The target is a pyridoxamine 5'-phosphate oxidase-related FMN-binding protein from Actinomycetota.

Target sequence: MTIDADLKTMAQAKNFAALTTLMPDGQPQTQLMWVHADDDHVIINTETGRQKFANITVDPRVTVTVFDATNPYRYVEARGRVAETVTGDEARAGIDELAQKFTGADYANPIGTERVILRIAVDKVHKNGV

Starting nanobody, numbered sequentially rather than by an antibody scheme: QVQLVESGGGLVQAGDSLRLSCAASGRTSSIHAVAWFRQAPGKEREFVAAIMWSANIRYYADSVRGRFTISKDNAKNTVNLRMNSLKSEDTAIYYCAARVERRPIFDTGPGLYDYWGQGTQVTVSS

Computed backbone of the complex, before any changes:
């Protein structure tokens, strides 16, 4: 299902996202993340050793809020679920692609566990100023 | 109750590919995750890969990461394991298992899995 056009545009630009996942006891947990999107998904790249990965393997529901880098009152909140995870060469290439987008260089930080792409299907959006 | 039936095992040469299938029936809506385990002669049952029942959210043992792919065919209620670049060390009986309890997918202990198939033999010759 094709994602909202404003969401896609916001996520494809150099904007950060707040990713919220649910801890096993139901507590929301939020981190600021690099983000991307294609026609069908919001895309997040993380590691299998992170709490956010543990969270989505118990309950795949997430919220991703993408906000304009120069005007935080312009944002799109996407409520959805992780529909698919991808590891291996694609995930490793994917973090370099995100690093190129945001920093202009390949990803330079140590990688402690396996990279994983979260493909997030979107159920609802809420927009402010967009 | 959930029933699991594995298929697709056989004899292959090192470097070959093989695809295992696990057909689930019964109260499949209760399943949280399905995993493949394997057991070589004289060794303990070892985790291979897992997938959530409700999404393509996957986890792999280090020894198979990059070579094996777990996937789910929702139309057939079937979980598949595509095994590429097989090595002699991959020789084992492969078991499909299902877990009802909602736990992180990387909790890989076989005691956490409620339902088990009968196993299918994979033999990788040099």
């Amino acid at each position: 299902m094709t994602i909202d056009a404003d969401l896609k545009t916001m996520a494809q630009a150099k904007n950060f996202a707040a990713l919220t996942t649910l801890m096993p006891d139901g507590q929301p947990q939020t981190q600021l993340m690099w983000v991307h999107a294609d026609d069908d998904h919001v895309i997040i790249n993380t590691e299998t050793g992170r709490q956010k990965f543990a969270n989505i393997t118990v309950d795949p529901r997430v919220t991703v809020t993408v906000f304009d880098a120069t005007n935080p009152y312009r944002y799109v909140e996407a409520r959805g679920r992780v529909a698919e995870t991808v590891t291996g060469d694609e995930a490793r290439a994917g973090i370099d692609e995100l690093a190129q987008k945001f920093t202009g260089a390949d990803y330079a930080n140590p990688i402690g566990t396996e990279r994983v792409i979260l493909r997030i299907a979107v159920d609802k959006v809420h927009k402010n100023g967009v | 109750q959930v029933q699991l039936v594995e298929s697709g095992g056989g004899l292959v040469q090192a470097g070959d590919s093989l695809r295992l299938s696990c057909a689930a029936s019964g109260r499949t809506s209760s399943i949280h995750a399905v995993a493949w385990f394997r057991q070589a002669p004289g060794k303990e049952r070892e985790f291979v890969a897992a997938i959530m029942w409700s999404a393509n959210i996957r986890y792999y043992a280090d020894s198979v990461r990059g070579r094996f792919t777990i996937s789910k065919d929702n139309a057939k209620n079937t979980v598949n394991l595509r095994m590429n670049s097989l090595k002699s060390e991959d020789t084992a009986i492969y078991y499909c298992a299902a877990r009802v309890e909602r736990r992180p997918i990387f909790d890989t202990g076989p005691g956490l899995y409620d339902y088990w198939g009968q196993g299918t033999q994979v033999t990788v010759s040099s």

All structures and binding outcomes here are computed, not measured.

Should I prioritize Arg102→Tyr when choosing which binders to make?

Result: No, deprioritize it; predicted binding falls sharply. In the starting design, our baseline, Arg102 of CDR3 rests against the target's helical Val58 and hydrogen bonds to its backbone. Tyrosine is stiffer and uncharged, so it may struggle to reproduce that bond. The candidate has no reliable docked structure in which to check.

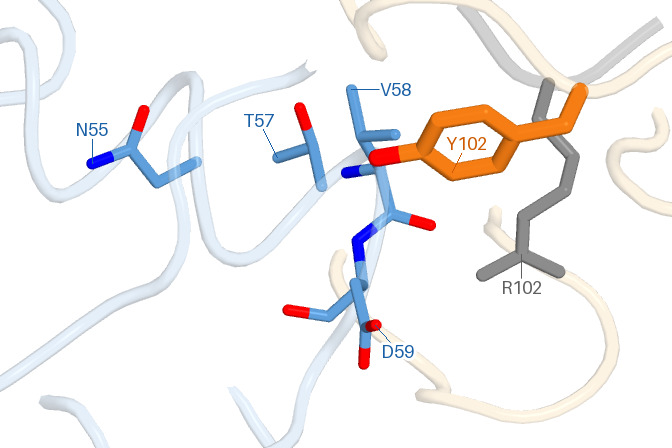
Arg102→Tyr overlaid on the baseline pose near target Thr57, Val58 and Asp59, with the old side chain gray, the new one orange and target residues blue. The close-ups each come from a single predicted structure, whose polar contacts are dashed; the discussion ignores those that don't recur across predictions.

What's the effect of Arg102→Lys with Pro104→Asp on predicted binding?

Result: Negative, and strongly so. Both original CDR3 residues lean on target Val58. Lysine keeps the charge but lacks arginine's broad hydrogen-bonding tip, while aspartate replaces a rigid ring with a charge beside a nonpolar side chain. Either could be why the model cannot place this candidate with confidence.

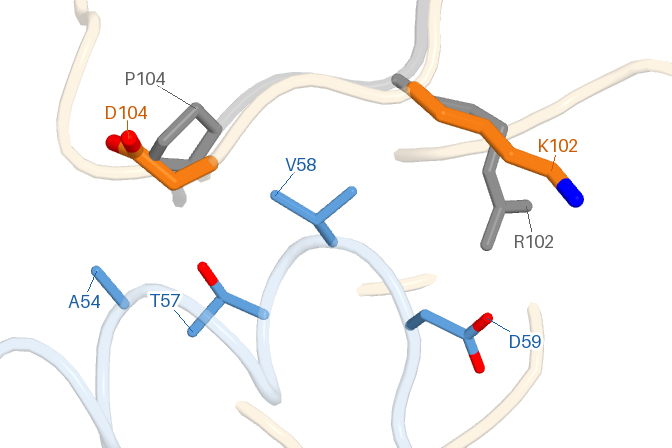
Arg102→Lys and Pro104→Asp with target Ala54, Thr57, Val58 and Asp59.

How does Arg103→Phe with Ile105→Leu fare against the baseline?

Result: It fares far worse in the prediction. Arg103 of CDR3 only grazes target Thr57 and Val58, whereas nearby Ile105 nestles against target Phe53 and Thr57 and hydrogen bonds to the latter through its backbone. Leucine's different branching might spoil that fit, or phenylalanine might disturb the loop. No dependable pose emerges, and the two effects can't be separated.

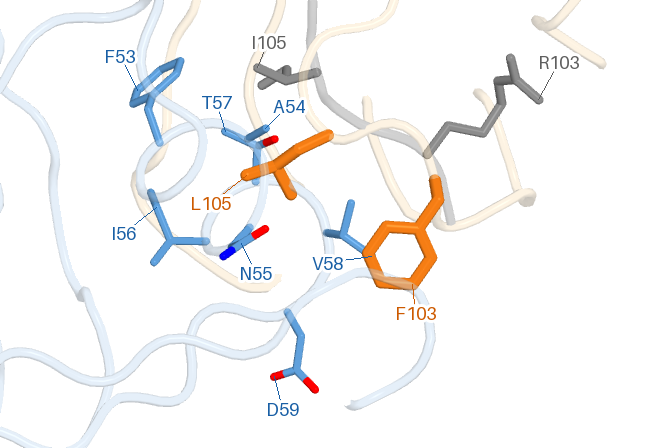
Arg103→Phe and Ile105→Leu overlaid on the baseline pose beside target Phe53 through Asp59.

Tell me plainly: does Arg103→Leu with Phe106→Ile help or harm?

Result: It harms predicted binding badly. In the baseline, Phe106 of CDR3 covers target Phe53 and Ala54, a nonpolar patch on the helix, and Arg103 sits at the fringe. The pair removes a charge and an aromatic ring at once, and the docking becomes too uncertain to say which matters.

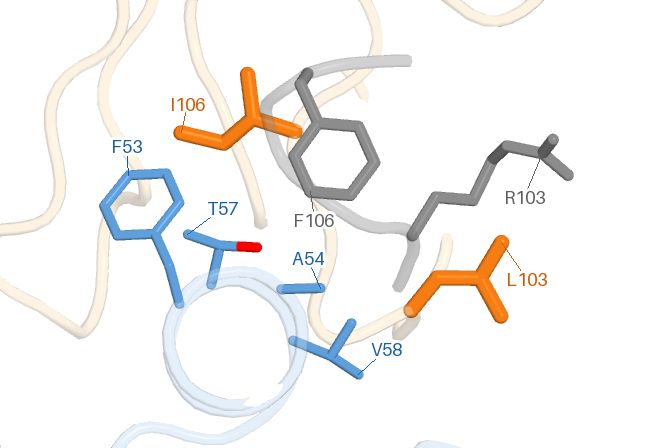
Arg103→Leu and Phe106→Ile overlaid on the baseline pose near target Phe53, Ala54, Thr57 and Val58.

Is Ser54→Arg tolerated without loss of affinity?

Result: No, predicted affinity is lost. The binder's Ser54, in CDR2, just brushes Pro60 in a target loop. Arginine finds no lasting partner there, so it may add bulk and charge for no return, though so faint a contact explains little.

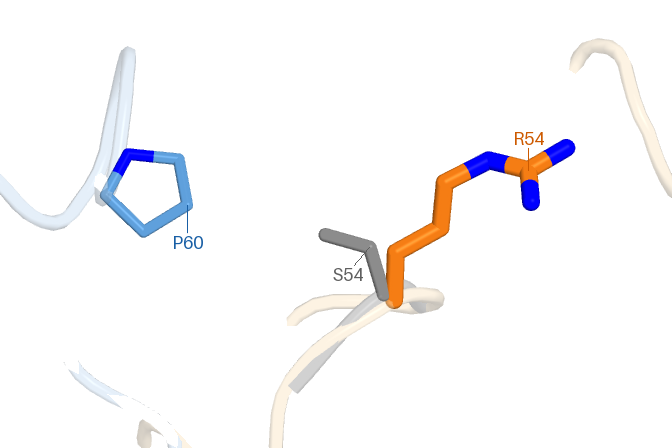
Ser54→Arg with target Pro60.

Does Ile105→Asn improve complementarity at the interface?

Result: No, predicted binding worsens greatly. The binder's Ile105 lays a branched hydrocarbon against target Phe53 and Thr57. Asparagine could in principle keep the backbone hydrogen bond to that threonine, but its polar amide is a poor substitute for the packing. That is a plausible reason why no convincing complex forms in the model.

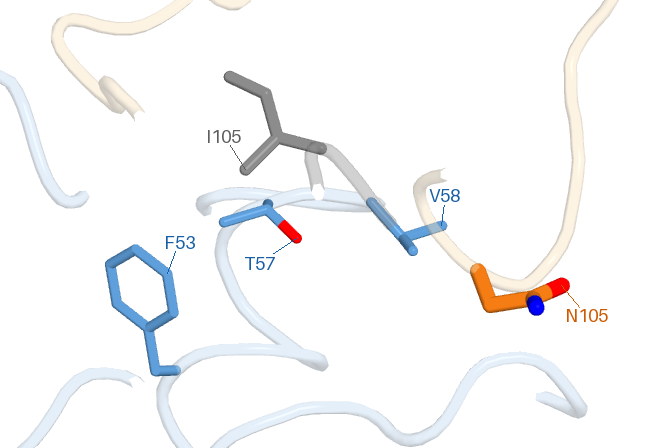
Ile105→Asn overlaid on the baseline pose near target Phe53, Thr57 and Val58.

Should I prioritize Thr108→Val with Gly111→Ser?

Result: Yes, prioritize it; predicted binding rises. Neither CDR3 position touches the target consistently, before or after, so contacts don't explain the gain. Valine swaps a hydroxyl for a methyl, and serine restricts the backbone more than glycine does, so perhaps the loop holds its binding shape better. Neither can be credited alone, and both go into the new baseline.

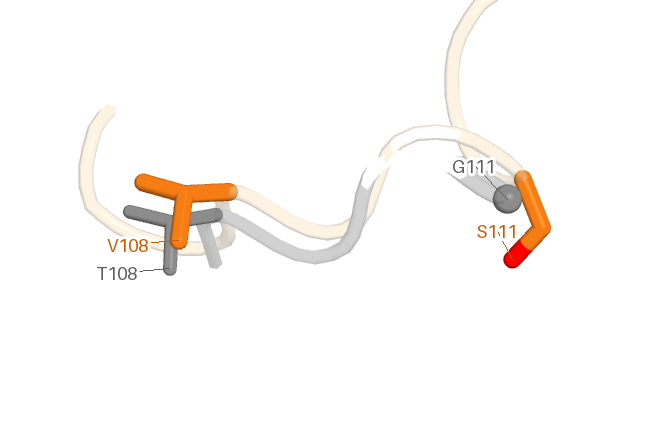
Thr108→Val and Gly111→Ser, with no target residue close enough to draw.

What does Pro104→Leu do to predicted binding?

Result: Negative, by a wide margin. The binder's Pro104 sits against target Val58, and its ring also constrains the CDR3 backbone. Leucine is nonpolar too, yet yields no trustworthy pose. This suggests that proline's compact shape or rigidity matters more than greasiness alone.

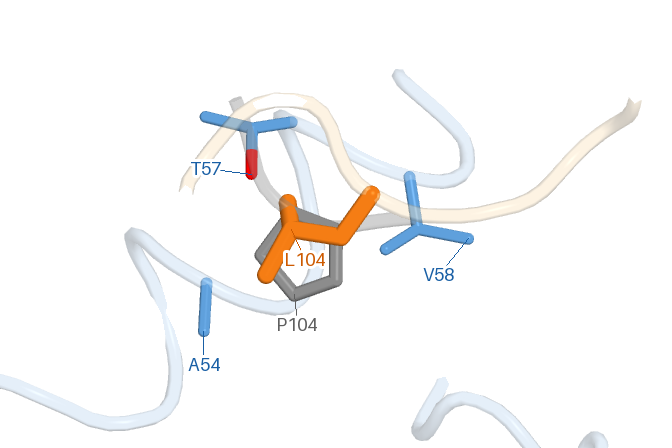
Pro104→Leu overlaid on the baseline pose near target Ala54, Thr57 and Val58.

How does Asn56→Tyr with Arg102→Gly compare with the baseline?

Result: It is predicted to fare much worse. Asn56 of CDR2 pairs its backbone with target Ala83 and Thr85, along a strand, and rests on target Glu84. Tyrosine might crowd that pairing, while glycine at binder position 102 has no side chain to reach the backbone of target Val58. With both regions altered and no settled pose, the cause stays open.

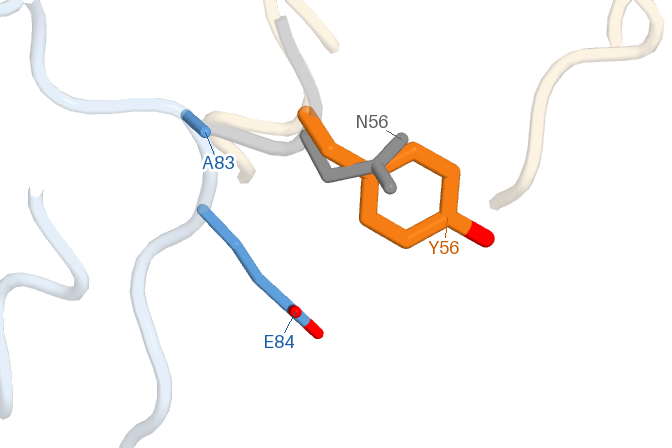
Asn56→Tyr with target Ala83 and Glu84.

Put plainly, does Arg58→Pro with Arg102→Tyr help or harm?

Result: It harms predicted binding. Arg58 of CDR2 forms a salt bridge with target Glu84 and hydrogen bonds to target Thr85 through both side chain and backbone. Proline has neither the charge nor a backbone NH, and only skims that threonine. The binder's Tyr102 lies against target Val58 without arginine's hydrogen bond. Elsewhere, binder Ile57 loses its packing on target Thr57, as does framework Arg65 on target Glu114.

Curiously, the drop is milder than for Arg102→Tyr alone on the earlier baseline, so the cost of a mutation may depend on its surroundings.

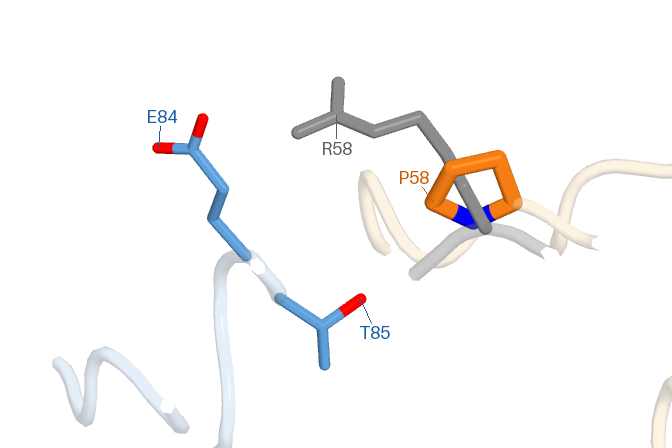
Arg58→Pro with target Glu84 and Thr85.

Is Phe106→Ile tolerated on its own without loss of affinity?

Result: Yes, and predicted affinity even improves. The binder's Ile106 covers the same target Phe53 and Ala54 that phenylalanine did. Binder Tyr59 now reaches target Thr48 and binder Pro104 adds target Ala54, although binder Ala55 lets go of target Ala83. The smaller side chain may let the nanobody settle more snugly against the helix.

This casts suspicion on Arg103→Leu in the earlier pair, though the baseline has also changed since then. Ile106 is carried forward alongside Val108 and Ser111.

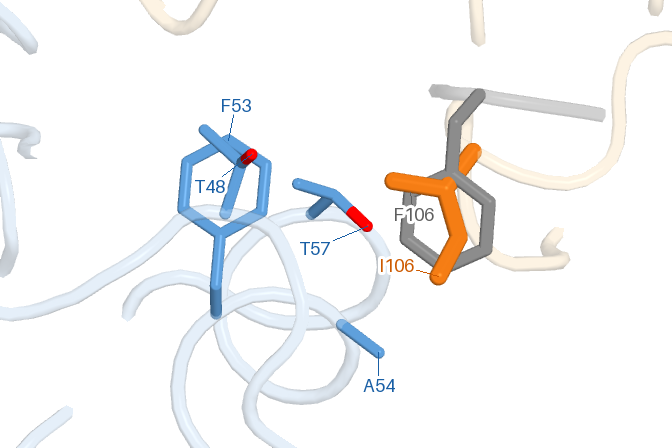
Phe106→Ile with target Thr48, Phe53, Ala54 and Thr57.

Does Tyr59→Trp make the interface more complementary?

Result: No, predicted binding worsens. Tyr59 of CDR2 rests on Thr48 in a target loop. Tryptophan keeps that contact and extends to target Phe53, so the contacts alone don't account for the decline. Its larger ring may fit awkwardly, or tyrosine's hydroxyl may be missed.

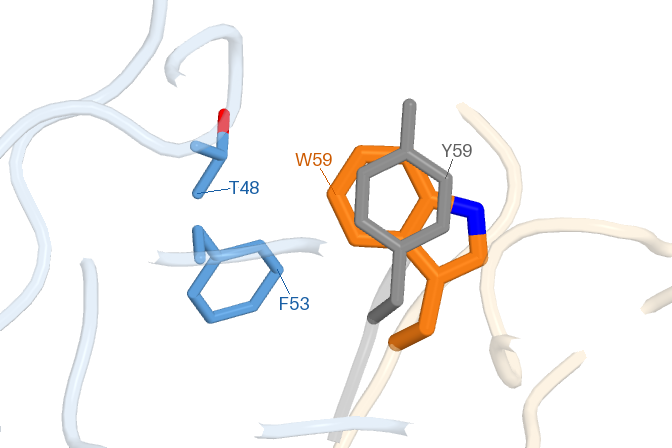
Tyr59→Trp with target Thr48 and Phe53.

Should Ile57→Lys with Pro104→Gly be a priority to make?

Result: No, deprioritize it; predicted binding drops steeply. Ile57 of CDR2 fits between the target's helix (Ile56, Thr57) and strand (Val82, Thr85), a largely nonpolar spot where burying lysine's charge would be costly. Glycine, meanwhile, removes the proline ring that meets target Ala54 and Val58 and probably loosens CDR3. Either could leave the binding mode as unresolved as it is here.

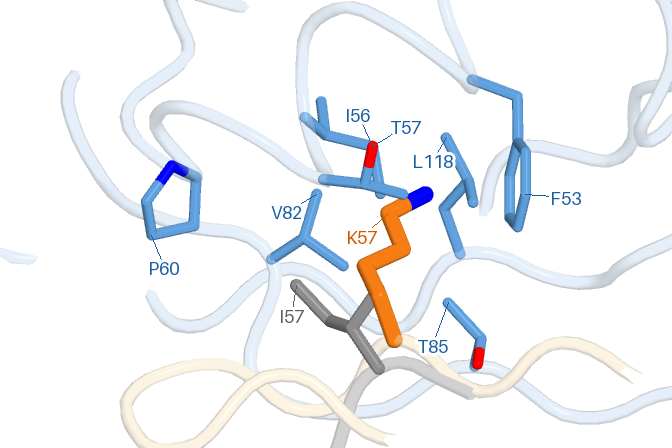
Ile57→Lys overlaid on the baseline pose among target residues including Ile56, Thr57, Val82 and Thr85.

What's the predicted effect of His32→Ser?

Result: Negative, and heavily so. His32 of CDR1 hydrogen bonds to the backbone of target Thr57 and lies against target Val58. Serine is polar but apparently too short, and holds no stable contact with the target. The binder's Asn56 also loses a hydrogen bond from its backbone to target Thr85, hinting that the histidine helps position more than its own loop.

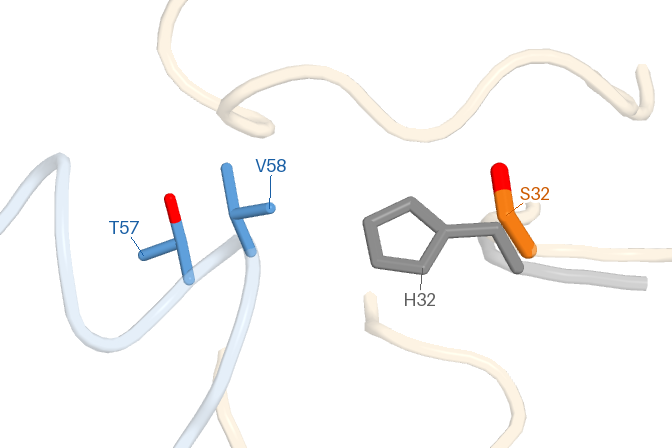
His32→Ser with target Thr57 and Val58.

Briefly, how does Ile57→Asp with Arg58→Phe fare against the baseline?

Result: It fares far worse in the model, which finds no credible pose. Aspartate brings a negative charge to the CDR2 position that packs against target Ile56 and Val82. Next door, phenylalanine cannot make arginine's salt bridge to target Glu84. Both look unfavorable, but their shares of the loss are unknown.

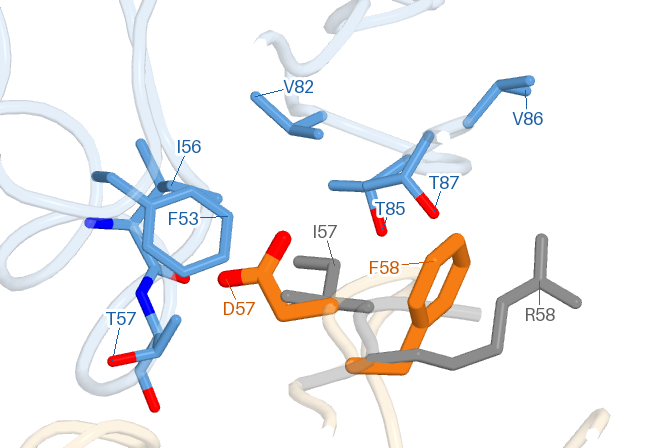
Ile57→Asp and Arg58→Phe overlaid on the baseline pose near target residues including Ile56, Thr57, Val82 and Thr85.

Tell me plainly whether Asn56→Leu with Tyr59→Val helps or harms.

Result: It harms predicted binding severely. The binder's Leu56 keeps the backbone pairing with target Ala83 and Thr85 and still rests on target Glu84, but its backbone no longer bonds to the threonine's side chain. Binder Val59 touches target Phe53 instead of Thr48, and binder Pro104 slips off target Ala54. Strand pairing alone seems insufficient, though neither mutation can be singled out.

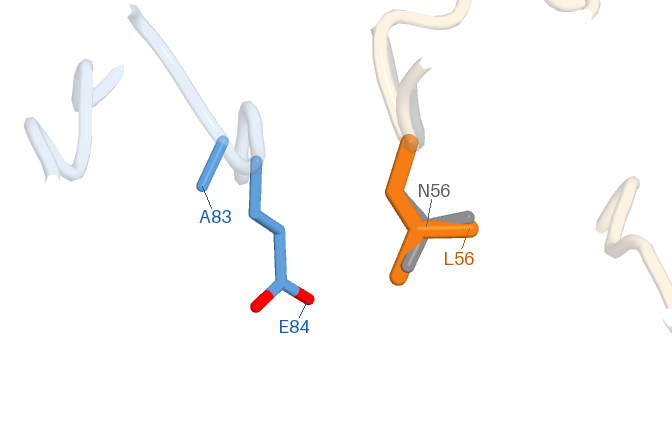
Asn56→Leu with target Ala83 and Glu84.

Is His32→Tyr with Met52→Leu tolerated without loss of affinity?

Result: No, a great deal of predicted affinity is lost. The binder's Tyr32 keeps histidine's contacts and adds a hydrogen bond to the backbone of target Val58. In CDR2, Met52 spans target Thr57 and Pro60, while the shorter leucine reaches only the threonine. The lost reach or tyrosine's bulk could be responsible; the extra hydrogen bond does not rescue the pair.

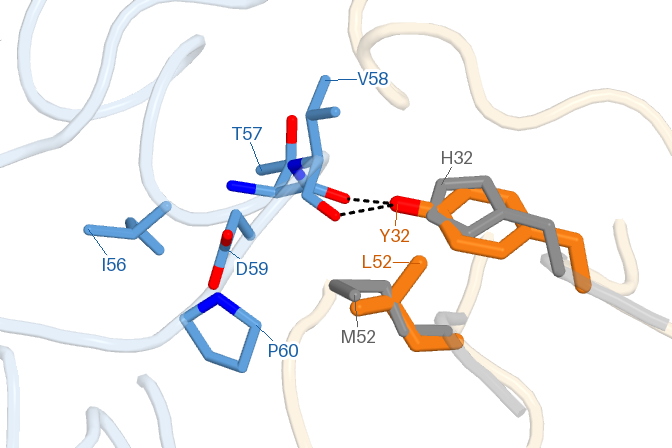
His32→Tyr and Met52→Leu with target Ile56 through Pro60.

The best design overall carries Phe106→Ile, Thr108→Val and Gly111→Ser. It is predicted to bind far better than the starting nanobody, with moderate confidence in the modelled interface.

Final sequence: QVQLVESGGGLVQAGDSLRLSCAASGRTSSIHAVAWFRQAPGKEREFVAAIMWSANIRYYADSVRGRFTISKDNAKNTVNLRMNSLKSEDTAIYYCAARVERRPIIDVGPSLYDYWGQGTQVTVSS

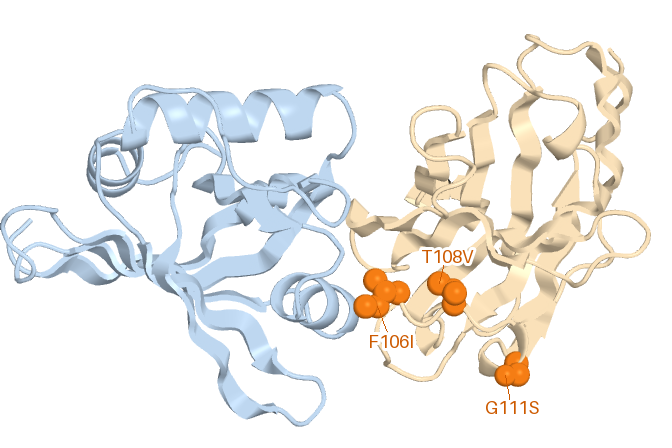
The final complex, with the target pale blue, the binder pale orange and the side chains that differ from the start as orange spheres.

The predictions favor a binder that grips the target's helix and neighboring strand together. On the helix, they favor His32 and Arg102 hydrogen bonding to the backbone of target Thr57 and Val58, respectively. Compact nonpolar residues supply the packing: binder Pro104 on target Ala54 and Val58, binder Ile105 on target Thr57, and binder Ile106 on target Phe53 and Ala54. Further along CDR3, Val108 and Ser111 are favored as a pair, without steady target contact.

Toward the strand, they favor nonpolar Ile57 tucked against target Ile56 and Val82, Asn56 pairing with the target's backbone, and positively charged Arg58 facing target Glu84. Binder Met52, Tyr59 and Arg65 extend the interface to target Pro60, Thr48 and Glu114, respectively. Several of these preferences rest only on paired mutations or modelled contacts, and are less certain.

The predictions argue against shortening the binder's His32 to serine, replacing Pro104, making position 105 polar, or enlarging Ser54 to arginine or Tyr59 to tryptophan. More tentatively, they discourage charge at binder position 57 and removing the arginines at 58, 102 and 103. Against this target, a close fit appears to count for more than an added contact.